# Designing a minibinder against a RelE/ParE family toxin

The target is a type II toxin-antitoxin system RelE/ParE family toxin from Planctomycetota, or possibly one domain of it.

Target sequence: MSLRLVILPRAELDVAAIFNYIHERNAKGALDWLTAFEVASTKTVNFPESYSLAPEDLSLNRQVRQFFFRTRKGHMYRGLFVVVGDELRVLRVRGKGQPPLAEDELDDSE

Starting binder: MRRRDFSSFQLLYILILVDIARKQRKKGKPVTREELKEYAKSFSPEDEEEVEAIVDEAIDELEEQQQ

Here is the predicted structure of the unmutated complex.
């Protein structure tokens, strides 16, 4: 059984916003960041259950997990995901230091 | 939704291109097709057909918003 990586619309918006923020300051750094996201998200497909539950999952109990990524000099970011059927769905992407998301910020477009 | 012929990363690239173009337009610097192609090539090493498809879709989305 293999999982298909799916980046949901809210996560796409998150990635685009972070990319643009970095790109305004450092175009090369934005590309490096996007590559880091792509590498990290792709790796989650191999063993998704090895990733820790996200803090948000404590109140949701929906098996929301997280993966971390960064560039060499960049801040740490995390992607939140769930597995639904044969899909690994990336729900959101945020900086590690940001507060946990509310329930309505993690709707997964069933 | 985005389950057409594009992968999740391709859909992401399309969205990024649209965002770049919108910001440049607001600065009075409209982005040409050639400039969009250069951005698309820098996101990931893909074949020319994929670059053209991604750029075509980004342009279509930008044109829908000018109506």
């Amino acid at each position: 059984m293999s999982l298909r990586l799916v980046i949901l619309p809210r996560a796409e918006l998150d990635v685009a916003a972070i990319f643009n923020y970095i790109h305004e300051r450092n175009a090369k750094g934005a590309l490096d960041w996007l590559t880091a996201f792509e590498v990290a998200s792709t790796k989650t497909v191999n063993f998704p259950e090895s990733y820790s539950l996200a803090p948000e999952d404590l109140s949701l109990n929906r098996q929301v997990r997280q993966f971390f990524f960064r560039t060499r000099k960049g801040h740490m970011y995390r992607g939140l995901f769930v597995v639904v059927g044969d899909e690994l769905r990336v729900l959101r992407v945020r900086g590690k230091g940001q507060p946990p998301l509310a329930e309505d910020e993690l709707d997964d477009s069933e | 939704m985005r389950r057409r012929d594009f992968s999740s990363f391709q859909l992401l690239y399309i969205l990024i291109l649209v965002d770049i173009a919108r910001k440049q337009r607001k600065k009075g610097k409209p982005v040409t097709r050639e400039e969009l192609k250069e951005y698309a090539k820098s996101f990931s090493p893909e074949d020319e057909e994929e670059v053209e498809a991604i750029v075509d879709e980004a342009i279509d989305e930008l044109e829908e918003q000018q109506q």

Every structure and binding effect here is a computed prediction, plausible but unmeasured.

## 1. I20P and Y39K

Binder I20, in the first helix, grazes target F19 and N20, while Y39, in the second, rests against target H23. Do I20P and Y39K compromise recognition of the target?

Yes, predicted recognition is severely compromised, and no reliable complex emerges. Proline may disrupt the helix, and lysine removes an aromatic contact, but their effects cannot be separated.

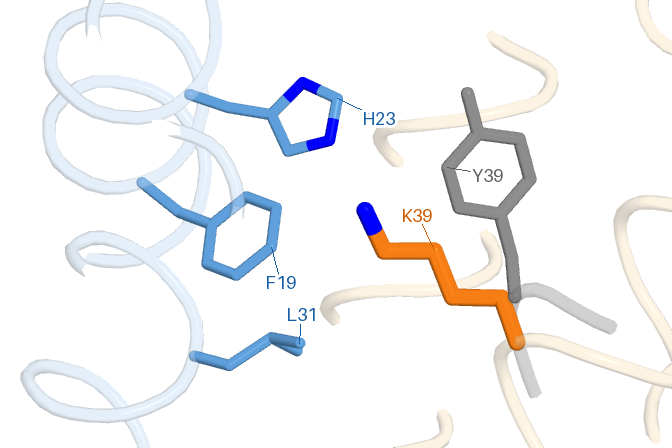
Y39K near target F19, H23 and L31, with the variant laid onto the earlier pose, the old side chain gray, the new orange and target residues blue. Dashes in these pictures mark polar contacts in a single prediction; the description keeps to bonds found in a majority of the models.

## 2. R2L

Binder R2 sits in the opening loop and has no lasting contact with the target. Does R2L improve complementarity at the interface?

No, predicted binding worsens sharply. The binder cannot be placed with confidence, which the contacts do not explain.

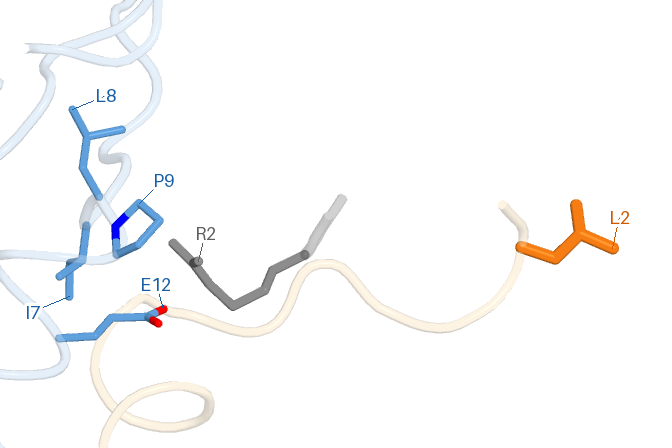
R2L, laid onto the earlier pose, near target I7, L8, P9 and E12.

## 3. R2F and K27E

Like R2, binder K27 in the first helix has no regular target partner. Would ordering R2F with K27E give us a better binder?

No, the prediction is a much worse binder with an uncertain position. K27E may contribute, but both hydrophobic replacements of R2 have now fared badly, hinting that its charge or polarity matters.

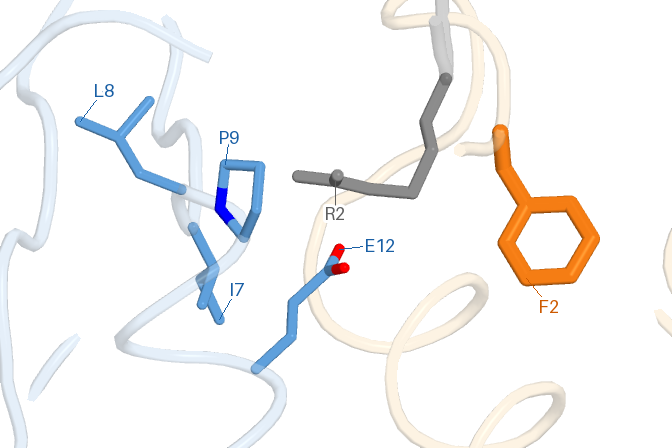
R2F near target I7, L8, P9 and E12.

## 4. S8I

Binder S8, in the first helix, lies against V6 and I7 of a target strand and hydrogen-bonds to the backbone of L5 and I7. Is S8I likely to harm binding?

Yes, it is likely very harmful, leaving no convincing complex. Isoleucine has no hydroxyl to offer the backbone, and its branched bulk may crowd the strand.

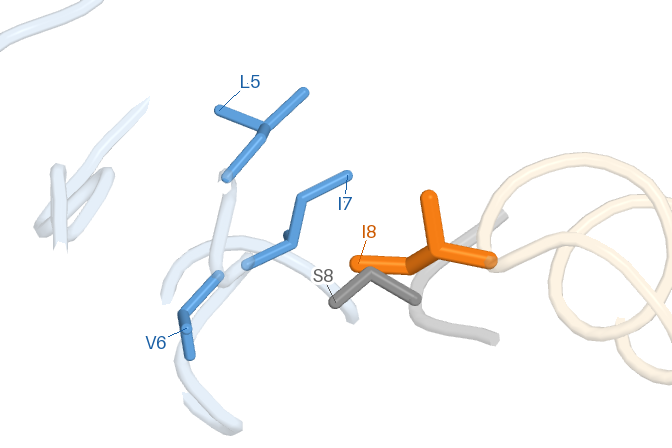
S8I beside target L5, V6 and I7.

## 5. K27A

Binder K27 does not consistently reach the target. Does shortening it with K27A compromise recognition?

No, predicted recognition is essentially unaffected. A27 also stays clear of the target, so the lysine seems dispensable. With nothing gained, the starting design remains the current lead.

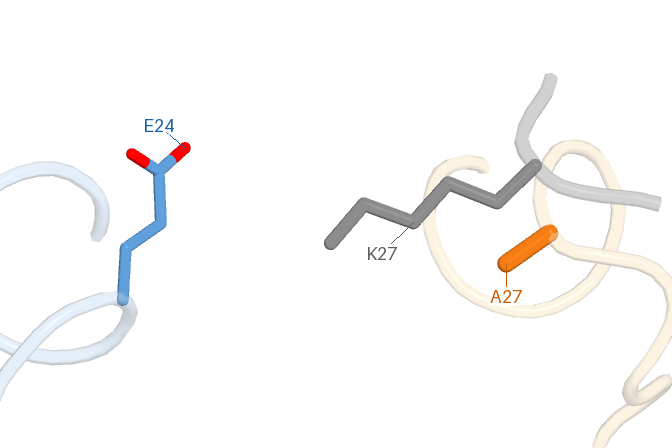
K27A near target E24.

## 6. L11M and F43S

Binder L11, in the first helix, only brushes target E12. F43, in the second, nestles against target F19, L31 and L34. Do L11M and F43S improve complementarity?

No, modelled binding is far worse, without a dependable placement. Losing a large ring from a hydrophobic patch is the likelier cause, although neither substitution is tested alone.

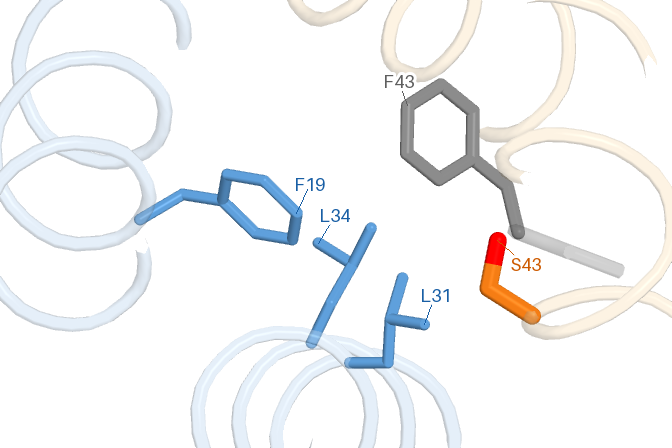
F43S facing target F19, L31 and L34.

## 7. D19K and S42V

Binder D19, in the first helix, lightly touches target A16 and N20, and S42, in the second, meets target L31. Would ordering D19K with S42V give us a better binder?

No, we would expect a worse one. K19 lies more fully against A16 and N20, and V42 keeps L31. Elsewhere, binder K23 gains target E24 while F43 loses target F19. These shifts offer no clear explanation, and show that closer contact need not bring a predicted gain.

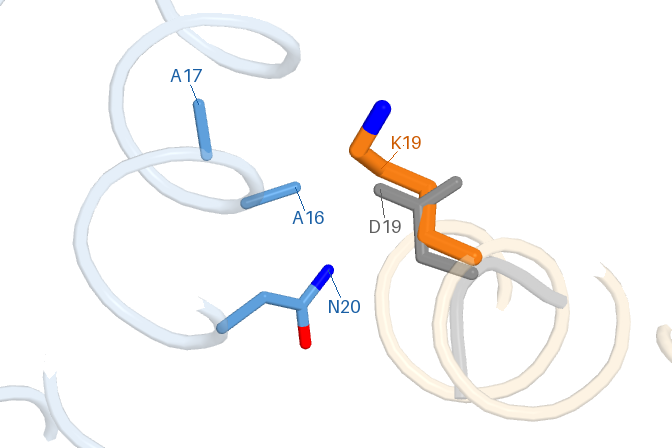
D19K near target A16, A17 and N20.

## 8. K23R and E46M

Binder K23, in the first helix, leans on target N20, while E46 sits in a loop without a settled target contact. Are K23R and E46M likely to harm binding?

No, they are likely beneficial, and this variant becomes the current lead. R23 hydrogen-bonds to target N20 and H23 and lies against N20 and E24. M46 stays off the target, and binder F43 loses target F19. Arginine's multiple hydrogen-bond donors plausibly suit this polar patch, though E46M may share the credit.

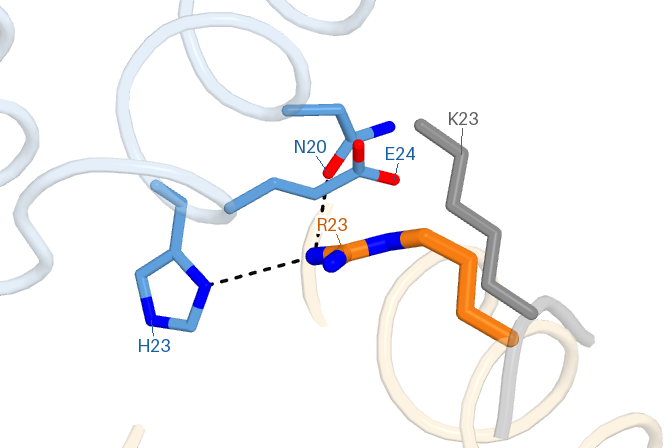
K23R among target N20, H23 and E24.

## 9. Y13R and F43Q

Binder Y13, in the first helix, lies against target L34 and E38 and hydrogen-bonds to E38. F43 now touches target L31 and L34. Do Y13R and F43Q compromise recognition?

Yes, predicted recognition suffers greatly, and the binding position becomes unclear. Both rings beside target L34 give way to flexible polar side chains, and either loss might suffice.

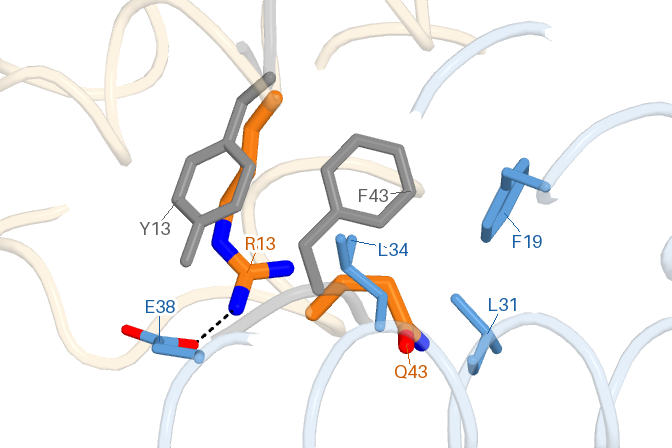
F43Q and Y13R near target F19, L31, L34 and E38.

## 10. Y13R

Now binder F43 stays, and only Y13, the partner of target L34 and E38, changes. Does Y13R improve complementarity?

No, predicted binding again worsens greatly, with no trustworthy complex. Arginine could in principle pair with E38, but opposite charge apparently cannot replace a rigid ring with a well-placed hydroxyl. This substitution alone could account for the previous result.

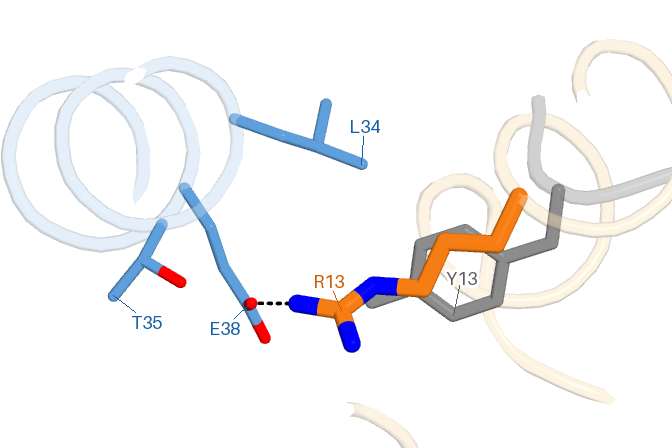
Y13R near target L34, T35 and E38.

## 11. I16L

Binder I16, in the middle of the first helix, fits against target A16, F19 and L34. Would ordering I16L give us a better binder?

Yes, a better binder is predicted, and it becomes the current lead. L16 keeps the same partners, while binder L15 loses target L13. Leucine favors helices more than isoleucine does and branches farther from the backbone, so it may fit this hydrophobic patch more comfortably.

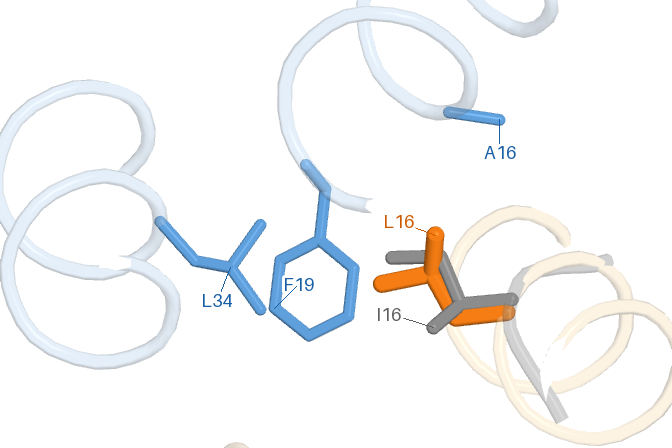
I16L against target A16, F19 and L34.

## 12. R3N

Binder R3, in the opening loop, has no persistent partner on the target. Is R3N likely to harm binding?

Yes, it is likely very harmful, and the modelled complex is no longer reliable. As with R2, the contacts supply no reason.

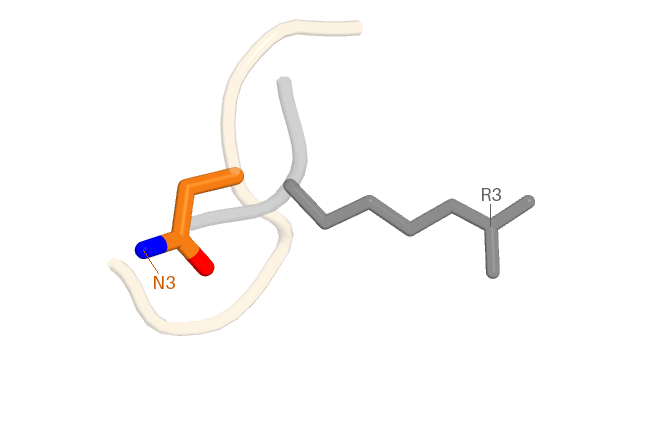
R3N, with no target residue close enough to draw.

## 13. S8G and L16E

Binder S8 touches target V6 and I7 and hydrogen-bonds to the I7 backbone, while L16 covers target A16, F19 and L34. Do S8G and L16E compromise recognition?

Yes, predicted recognition is badly compromised, with no credible arrangement of the two proteins. Glycine removes the hydroxyl and may loosen the helix, while glutamate brings charge to a hydrophobic patch. Either could be responsible.

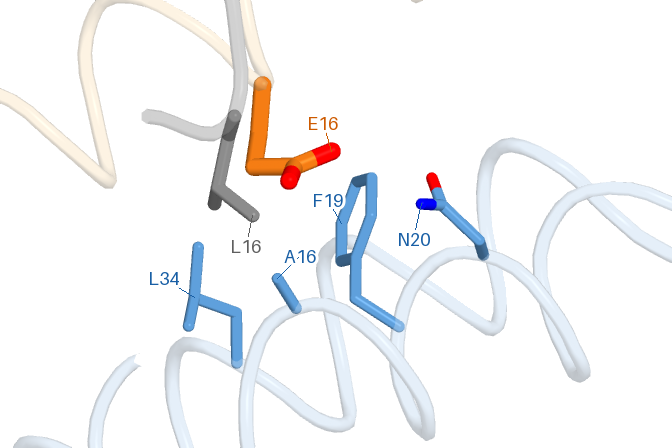
L16E near target A16, F19, N20 and L34.

## 14. Y13V and R23F

Binder Y13 hydrogen-bonds to target E38. R23 hydrogen-bonds to target N20 and H23 and, in the current lead, forms a salt bridge with E24. Do Y13V and R23F improve complementarity?

No, computed binding is much worse, and the placement is uncertain. Neither new side chain can make those polar bonds, a plausible cause that we cannot pin on one position.

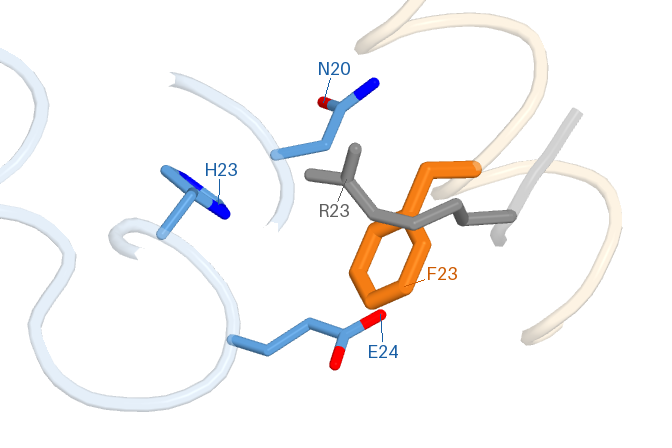
R23F near target N20, H23 and E24.

## 15. F43Y and S44D

Binder F43 rests on target L31 and L34, and S44, in the following loop, skims target E38. Would ordering F43Y with S44D give us a better binder?

No, the prediction is a roughly equivalent binder, so the current lead stays. Y43 keeps both leucines and reaches target F19, but D44 puts a negative charge near E38, and binder R23 loses its hydrogen bond to target N20. Gains and losses may cancel, and position 43 appears to tolerate another aromatic ring.

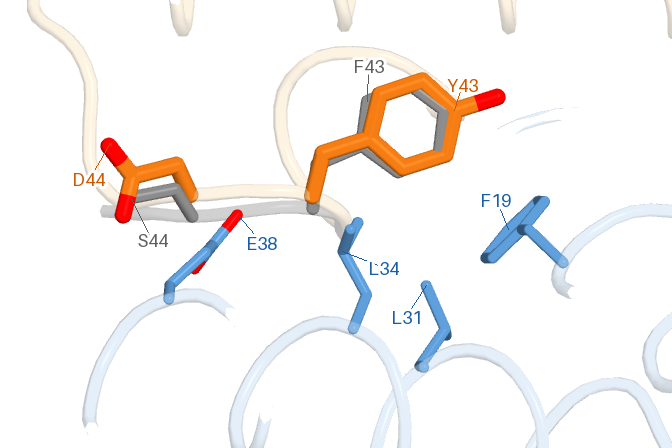
F43Y and S44D near target F19, L31, L34 and E38.

## 16. L11R and L15H

In the binder's first helix, L11 just reaches target E12, and L15 lies against target E12 and A16. Are L11R and L15H likely to harm binding?

No, they are likely beneficial, and both enter the current lead. H15 hydrogen-bonds to E12 while keeping A16, and R11 still only grazes E12. A hydrogen-bond partner and a nearby positive charge probably suit this glutamate better than leucines do, though their contributions are not separated.

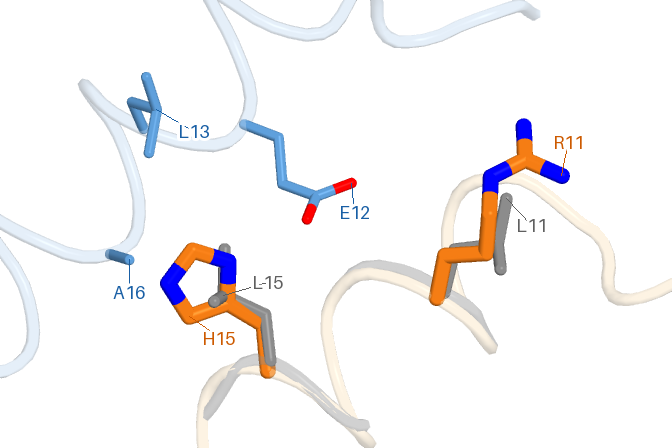
L15H and L11R near target E12, L13 and A16.

## 17. F9M and Q24E

In the binder's first helix, F9 sits against target L5, I7, F37 and E38, whereas Q24 has no sustained target contact. Do F9M and Q24E compromise recognition?

No, predicted recognition is about the same, and the current lead is kept. M9 retains I7, F37 and E38 but loses L5, and binder E24 stays off the target. Elsewhere, binder I20 settles against target F19. Methionine seems to supply enough hydrophobic bulk to stand in for the ring.

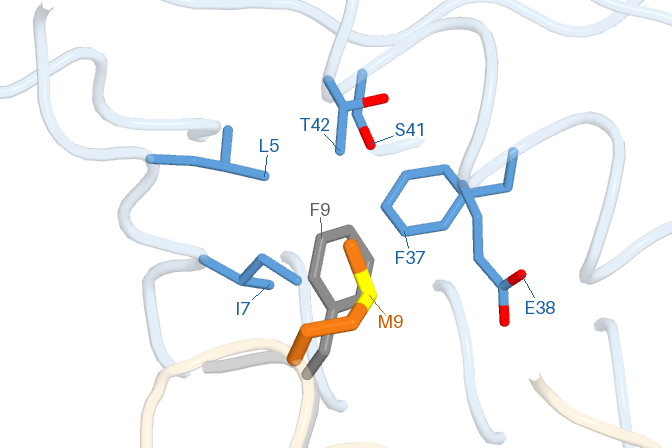
F9M near target L5, I7, F37, E38, S41 and T42.

## What this target wants from a binder

The best design carries L11R, L15H, I16L, K23R and E46M. It is predicted to bind far better than the starting design, with a confidently modelled interface.

Final binder: MRRRDFSSFQRLYIHLLVDIARRQRKKGKPVTREELKEYAKSFSPMDEEEVEAIVDEAIDELEEQQQ

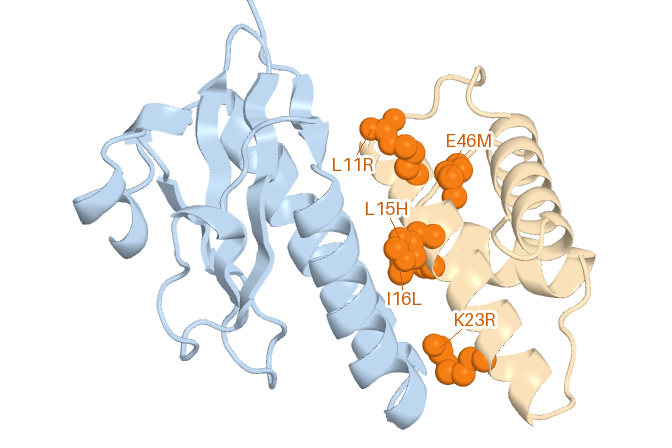
The final complex, with the target pale blue, the binder pale orange and side chains that differ from the start as orange spheres.

The predictions favor a hydrophobic center, supplied mostly by the binder's first helix. Binder position 9 suits phenylalanine, or apparently methionine, against target I7 and F37, and L12 meets target V15. Position 16 prefers leucine against target A16, F19 and L34. From the second helix, position 43 suits an aromatic ring over target F19, L31 and L34.

Around that center, they favor well-placed hydrogen bonds: binder S8 to the target's I7 backbone, Y13 to target E38, H15 to target E12, D19 to target N20, and R23 to target N20 and H23, beside E24.

They argue against replacing binder S8 or Y13 and, with less certainty because those substitutions came in pairs, against proline in the first helix, charge at position 16 and nonaromatic polar residues at 43. They also favor keeping binder R2 and R3, although neither holds a lasting contact with the target.